Designing a nanobody against a putative transcriptional regulator

The target is a putative transcriptional regulator from Bacillota, possibly a single domain of it.

Target sequence: MAIQYKTNIISALKTAGYSTYRLRKEKLLGEATLQKFRNNELVSWENISIICKLLNCQPGDLMEYVPDTNETMKRN

Starting nanobody: QLQLVESGGGLVQAGGSMRLSCAASGTSNLNFVGWHRQAPGKQRELVAKIQNGETDYDDSVKGRFTISRDNTKNTVYLQMNSLKVEDTAVYYCAAYERSSPIIFYWGQGTQVTVSS

All structures and outcomes here come from computation, and none from measured binding.

The first candidate is p.Ile102Leu in the nanobody's CDR3 (numbering is sequential along each chain), and predicted affinity is essentially unchanged. Ile102 rests against target Cys57 and Asp61. Leucine keeps that packing and adds hydrogen bonds from its backbone to target Thr7 and the Asp61 backbone, without evident benefit. Either aliphatic side chain seems acceptable. The starting design remains the reference, the best design so far, on which the next candidate is built and against which it is judged.

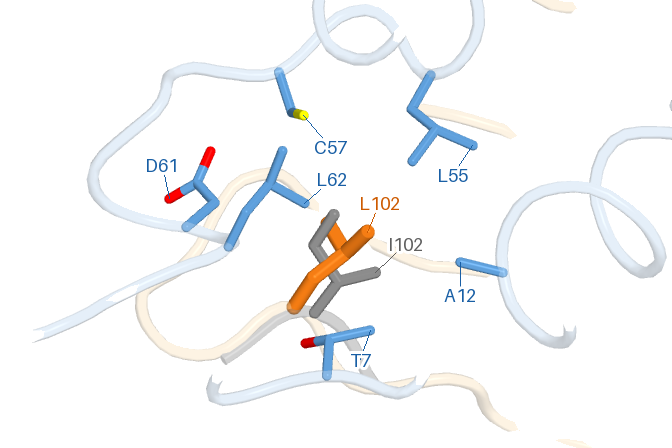
The p.Ile102Leu site near target Thr7, Cys57 and Asp61, with the old side chain in gray, the new one in orange and target residues in blue. The close-ups each come from a single predicted structure, whose polar contacts are dashed; a bond that most other predictions lack is treated as absent in the text.

With p.Gln51Met in CDR2, predicted affinity increases. Glutamine hydrogen bonds to the backbone of target Leu54, whereas methionine lies against target Leu55 and Asn56. Elsewhere, binder Asn31 gains a hydrogen bond to the Leu55 backbone, and binder Phe104 reaches target Thr7. This patch may reward nonpolar packing more than a polar bond that must compete with water. The Met51 design becomes the reference.

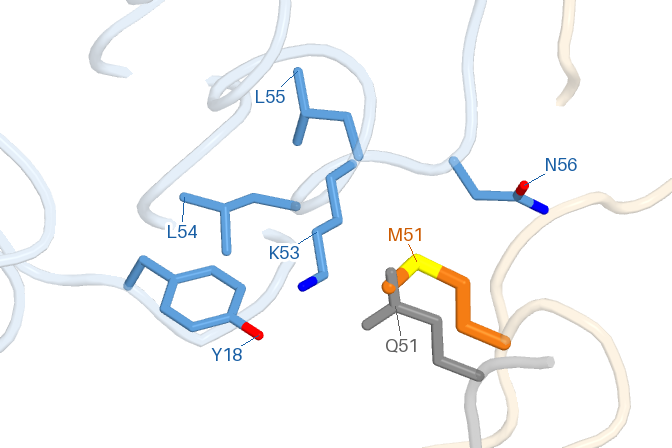
The p.Gln51Met mutation beside target Leu54, Leu55 and Asn56.

Also in CDR2, p.Lys49Ile is predicted to bind much worse. Lys49 hydrogen bonds to the backbone of target Ala16 and to Tyr18, which a short hydrocarbon side chain cannot do. Losing those bonds is a plausible cause, although the mutant cannot be placed reliably on the target.

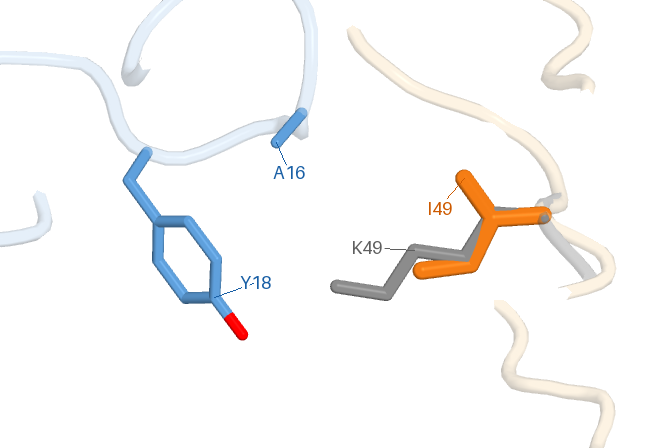
The p.Lys49Ile variant laid onto the earlier design's pose, with target Ala16 and Tyr18.

At the same position, p.Lys49Arg has a neutral predicted effect. Arginine preserves the bonds to target Ala16 and Tyr18 and adds packing against Tyr18, while binder Phe104 loses touch with target Thr7. A long hydrogen bond donor appears to suit this spot, despite the like charge of target Arg22 nearby. The reference keeps lysine.

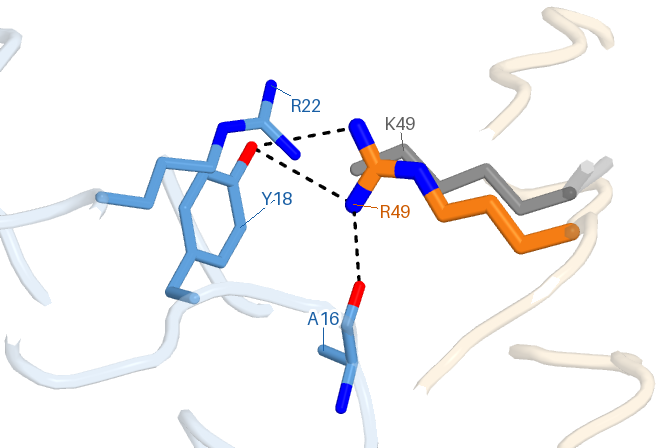
The p.Lys49Arg mutation with target Ala16, Tyr18 and Arg22.

The combination p.Asn29Asp + p.Met51Leu + p.Asn52Gly + p.Ile102Leu is predicted to stabilize the complex. Position 29 in CDR1 has no lasting contact before or after. Leu51 covers target Leu55 and Asn56 as methionine did, while Gly52 gives up most of asparagine's contact with Asn56. In the reference, Ile102 sits against target Thr7, Cys57 and Asp61, with a backbone bond to Thr7. Leu102 instead nestles against Leu55 and Cys57 and bonds backbone to backbone with Asp61.

Other binder residues adjust too: Phe104 trades target Thr7 for Ala16, Ser100 meets Asp61, and Asn31 and Phe32 lose their respective contacts with Leu55 and Thr15. No single mutation can take the credit, and all four pass into the new reference.

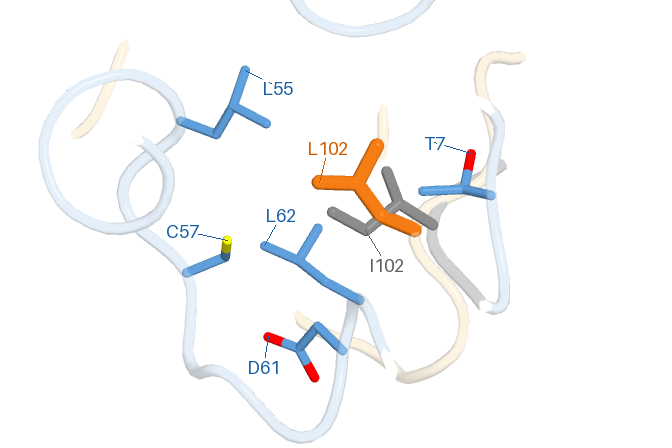
The p.Ile102Leu part of the combination, among target Thr7, Leu55, Cys57 and Asp61.

Next, p.Leu51Ile + p.Asp56Ala + p.Ser100Ala + p.Ile103Thr is expected to be a far weaker binder. In the reference, binder Asp56 forms a salt bridge with target Arg22, and binder Ser100 hydrogen bonds to target Lys6 and the Gly60 backbone. Alanine side chains can do neither. The mutation at 51 reshapes a packing residue, while Ile103 has no persistent contact to lose. With no dependable model of this complex, the damage cannot be divided among the mutations, and none is kept.

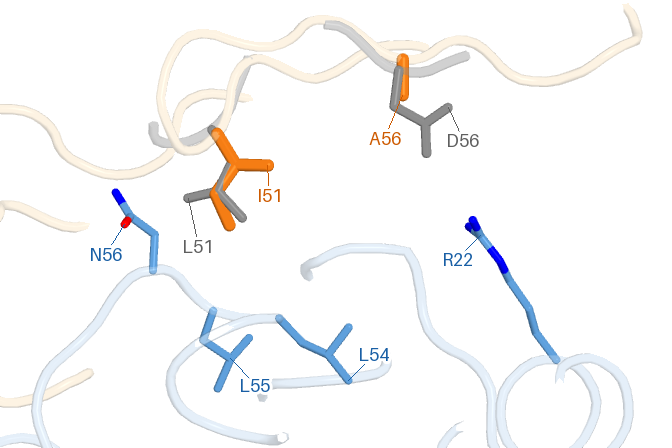
The p.Leu51Ile + p.Asp56Ala mutations with target Arg22, Leu55 and Asn56.

For p.Ser99Tyr in CDR3, the predicted effect is positive. Both serine and tyrosine only graze target Asp61, so direct contact does not explain the gain. Their neighbors do change: the Ser100 backbone bonds to target Asp61, and Leu102 gains a backbone bond to target Thr7 and packing against Leu62. Tyrosine may favor a loop shape that seats these residues better. Meanwhile, binder His36 and Leu46 lose packing against target Thr15 and Gly17, and Lys49 loses its bond to Tyr18. Tyr99 joins the reference.

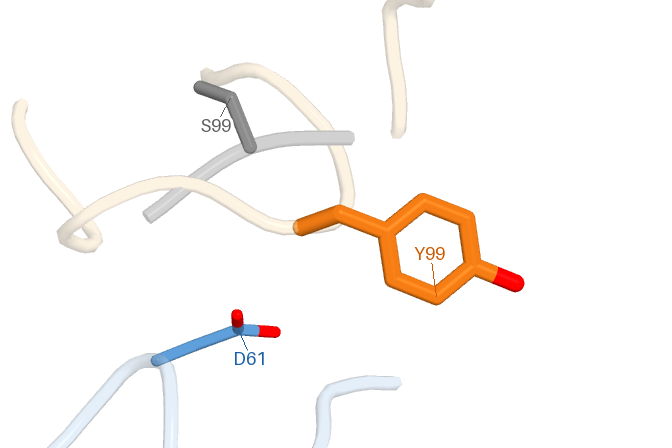
The p.Ser99Tyr mutation next to target Asp61.

With p.Phe32Met in CDR1, predicted affinity decreases sharply. The phenylalanine ring presses against Ala16 on a target helix, whereas methionine only skims Thr15 and Ala16. A broad, rigid ring probably covers the small alanine better than a flexible chain can. New packing between binder Asn31 and target Asn56 does not compensate, and Phe32 stays.

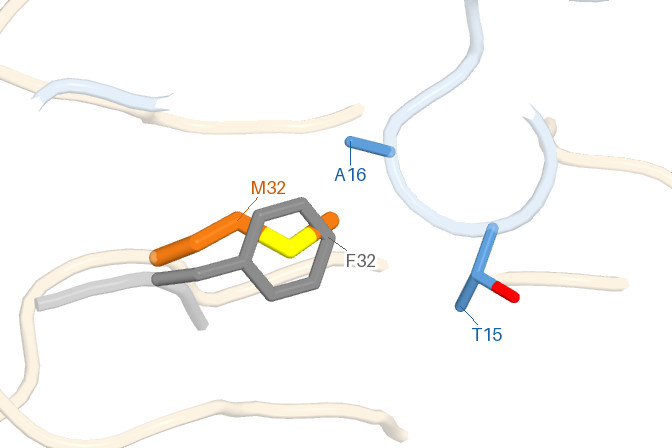
The p.Phe32Met mutation facing target Thr15 and Ala16.

The candidate p.Asn31Arg + p.Asp56Ile + p.Arg98Asn + p.Phe104Leu is predicted to destabilize the complex severely. Its placement is uncertain, so only the old contacts offer clues. Binder Asn31 hydrogen bonds to the side chain and backbone of target Asn56, and Phe104 spreads over Ala12, Thr15 and Ala16 of the target helix. Binder Asp56 and Arg98 hardly reach the target in this reference. Suspicion therefore falls on the bulky arginine at 31 and the missing ring at 104, though neither is tested alone. The set is discarded.

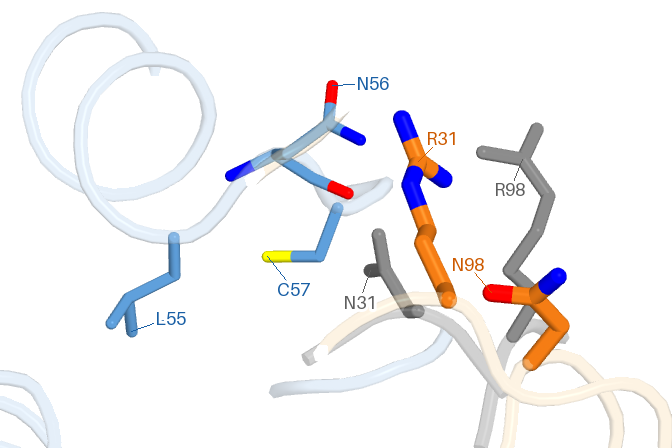
The p.Asn31Arg + p.Arg98Asn mutations laid onto the earlier design's pose, near target Leu55, Asn56 and Cys57.

Taken alone, p.Leu51Ile has a negative predicted effect. Both isomers contact target Leu55 and Asn56, and the mutant even gains contacts elsewhere, including framework Gln43 with target Lys14 and framework Leu46 with target Gly17. The contacts thus do not account for the loss. Isoleucine branches closer to the backbone and may fit less comfortably, and the reference retains leucine.

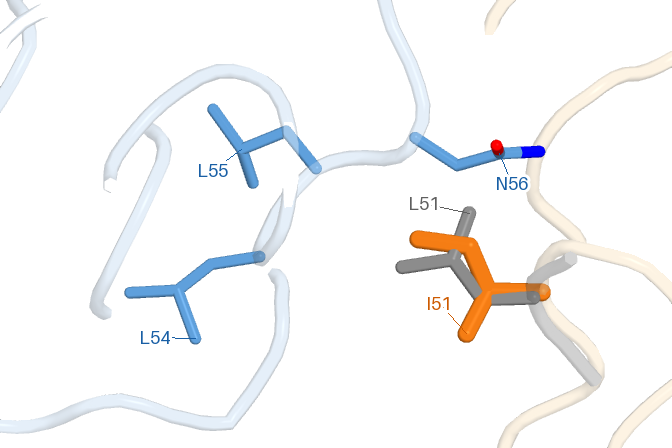
The p.Leu51Ile mutation alongside target Leu54, Leu55 and Asn56.

The p.Lys49Tyr candidate is expected to be a weaker binder. Lysine donates a hydrogen bond to the backbone of target Ala16, a residue that tyrosine merely brushes. Removing the positive charge near target Arg22 is apparently too little recompense. Tyrosine can donate a bond too, but its stiff ring probably cannot aim the hydroxyl where lysine or arginine reaches. Lys49 remains.

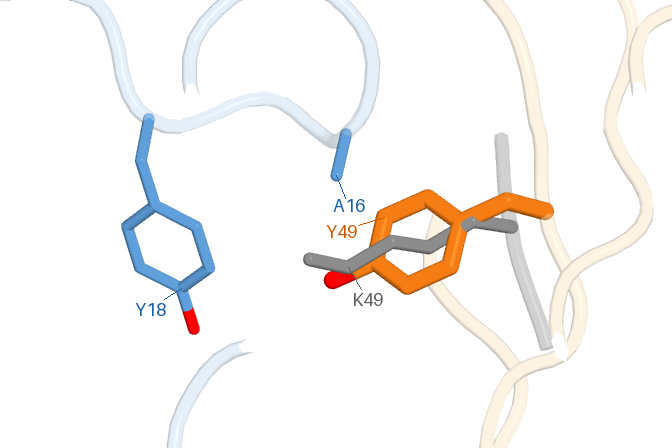
The p.Lys49Tyr mutation near target Ala16 and Tyr18.

Restoring the starting residue with p.Leu51Gln brings a large decrease in predicted affinity. Glutamine hydrogen bonds to the backbones of target Leu54 and Leu55 and still touches Asn56, but leucine's packing against Leu55 is gone. Binder Leu102 also loses target Leu62, and Phe104 loses Ala16. As with the earlier methionine result, nonpolar fit seems to matter more here than added hydrogen bonds. The reference is unchanged.

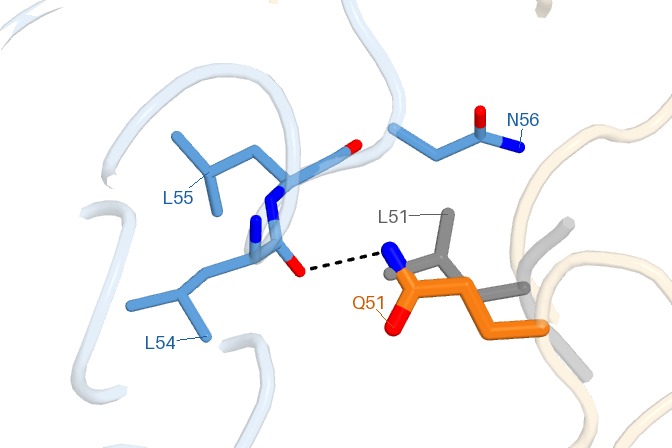
The p.Leu51Gln mutation with target Leu54, Leu55 and Asn56.

In CDR1, p.Asn31Asp is predicted to bind about as well as the reference. Aspartate keeps a hydrogen bond to target Asn56 but loses the one to its backbone, consistent with losing the amide donor. Binder Gln43, Leu46 and Lys49 gain contacts while Ser100, Pro101 and Leu102 lose some, and these shifts may cancel. The mutation is not carried forward.

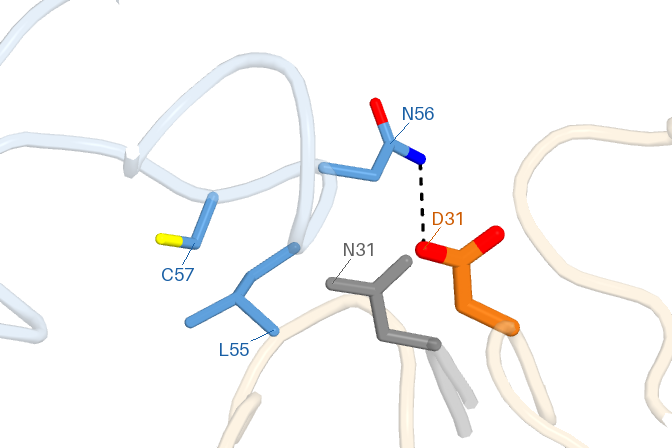
The p.Asn31Asp mutation beside target Leu55, Asn56 and Cys57.

For p.Asn31Gly + p.Asp56Thr + p.Arg98Tyr + p.Leu102Phe, the predicted effect is strongly negative. Glycine removes the side chain that bonds to target Asn56, and phenylalanine may be too large for the space Leu102 fills among target Leu55, Cys57 and Leu62. Binder positions 56 and 98 have only glancing contacts beforehand. These explanations stay tentative, since the mutations come together and yield no trustworthy binding geometry. None is adopted.

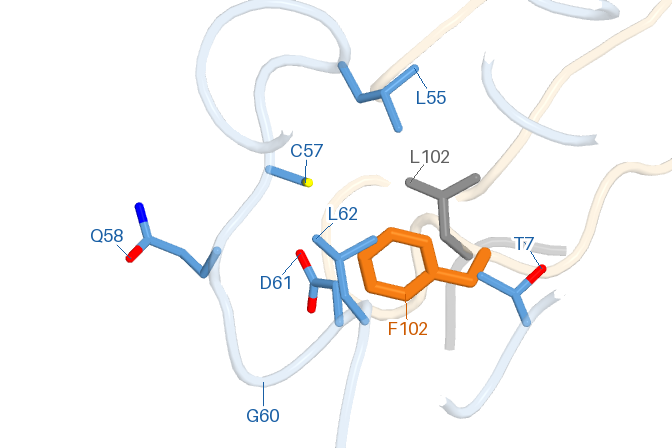
The p.Leu102Phe mutation laid onto the earlier design's pose, among target Leu55, Cys57, Asp61 and Leu62.

Back in CDR2, p.Leu51Trp is predicted to bind far worse. Leucine fits against target Leu55 and Asn56, but the tryptophan variant finds no convincing position on the target. Its large ring system probably crowds the site, suggesting that being hydrophobic is not enough. Leu51 stays.

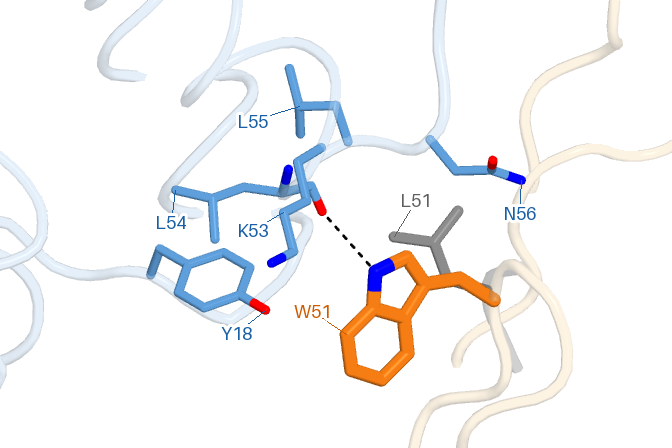
The p.Leu51Trp mutation with target Tyr18, Leu54, Leu55 and Asn56.

In CDR3, p.Pro101Val is predicted to destabilize the complex greatly. Proline leans on target Lys6, while valine meets Cys57 and Asp61 instead. Binder Ser100 and Leu102 lose their respective backbone bonds to target Asp61 and Thr7, and Leu102 also leaves Cys57. Gains at binder Gln43, Leu46 and Lys49 do not offset this. Proline's constrained backbone likely holds the loop in a shape that serves its neighbors, and it is retained.

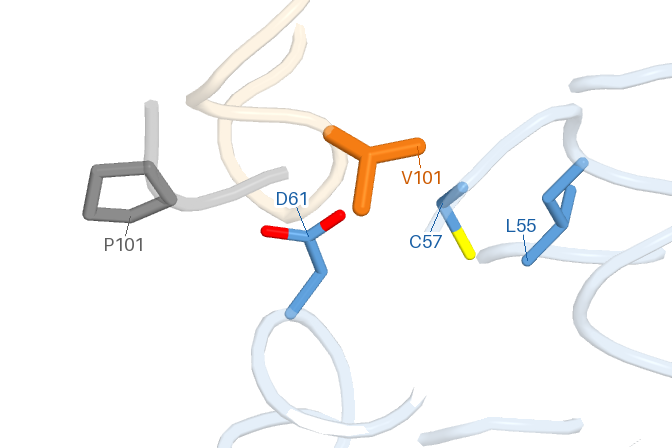
The p.Pro101Val site with the old binder laid onto the new pose, near target Leu55, Cys57 and Asp61.

The best design overall carries p.Asn29Asp + p.Gln51Leu + p.Asn52Gly + p.Ser99Tyr + p.Ile102Leu. It is predicted to bind far better than the starting nanobody, with moderate confidence in the modelled interface.

Final sequence: QLQLVESGGGLVQAGGSMRLSCAASGTSDLNFVGWHRQAPGKQRELVAKILGGETDYDDSVKGRFTISRDNTKNTVYLQMNSLKVEDTAVYYCAAYERYSPLIFYWGQGTQVTVSS

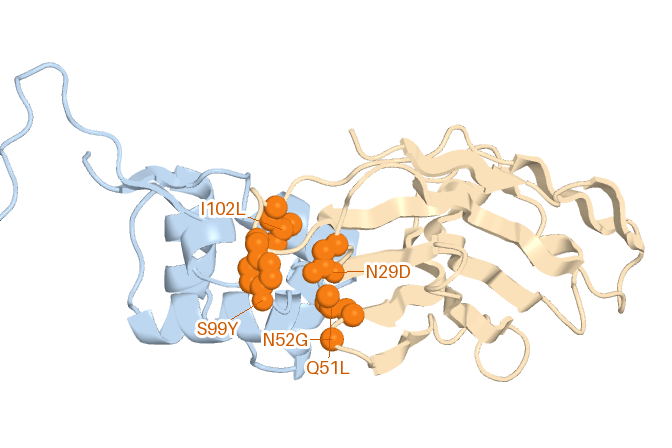
The whole final complex, with the target in pale blue, the binder in pale orange and side chains that differ from the start as orange spheres.

The predictions favor a binder that covers two patches of this target with well-fitting nonpolar side chains. On the helix bearing target Ala12, Thr15 and Ala16, that means the aromatic binder residues Phe32, Phe104 and Trp106, of which only Phe32 is tested alone. Around target Leu55, it means leucine or methionine at binder position 51 and leucine or isoleucine at 102. In CDR3, Pro101 and Tyr99 are favored, probably for helping the loop backbone bond to target Thr7 and Asp61.

Among polar contacts, the predictions favor a long donor, lysine or arginine, at binder position 49 to reach the target Ala16 backbone, and accept asparagine or aspartate at 31 opposite target Asn56. Binder His36 and Tyr96 also bond to the target backbone but are never varied. The predictions argue against glutamine, isoleucine or tryptophan at 51, isoleucine or tyrosine at 49, methionine at 32 and valine at 101, even where such a mutation brings new contacts.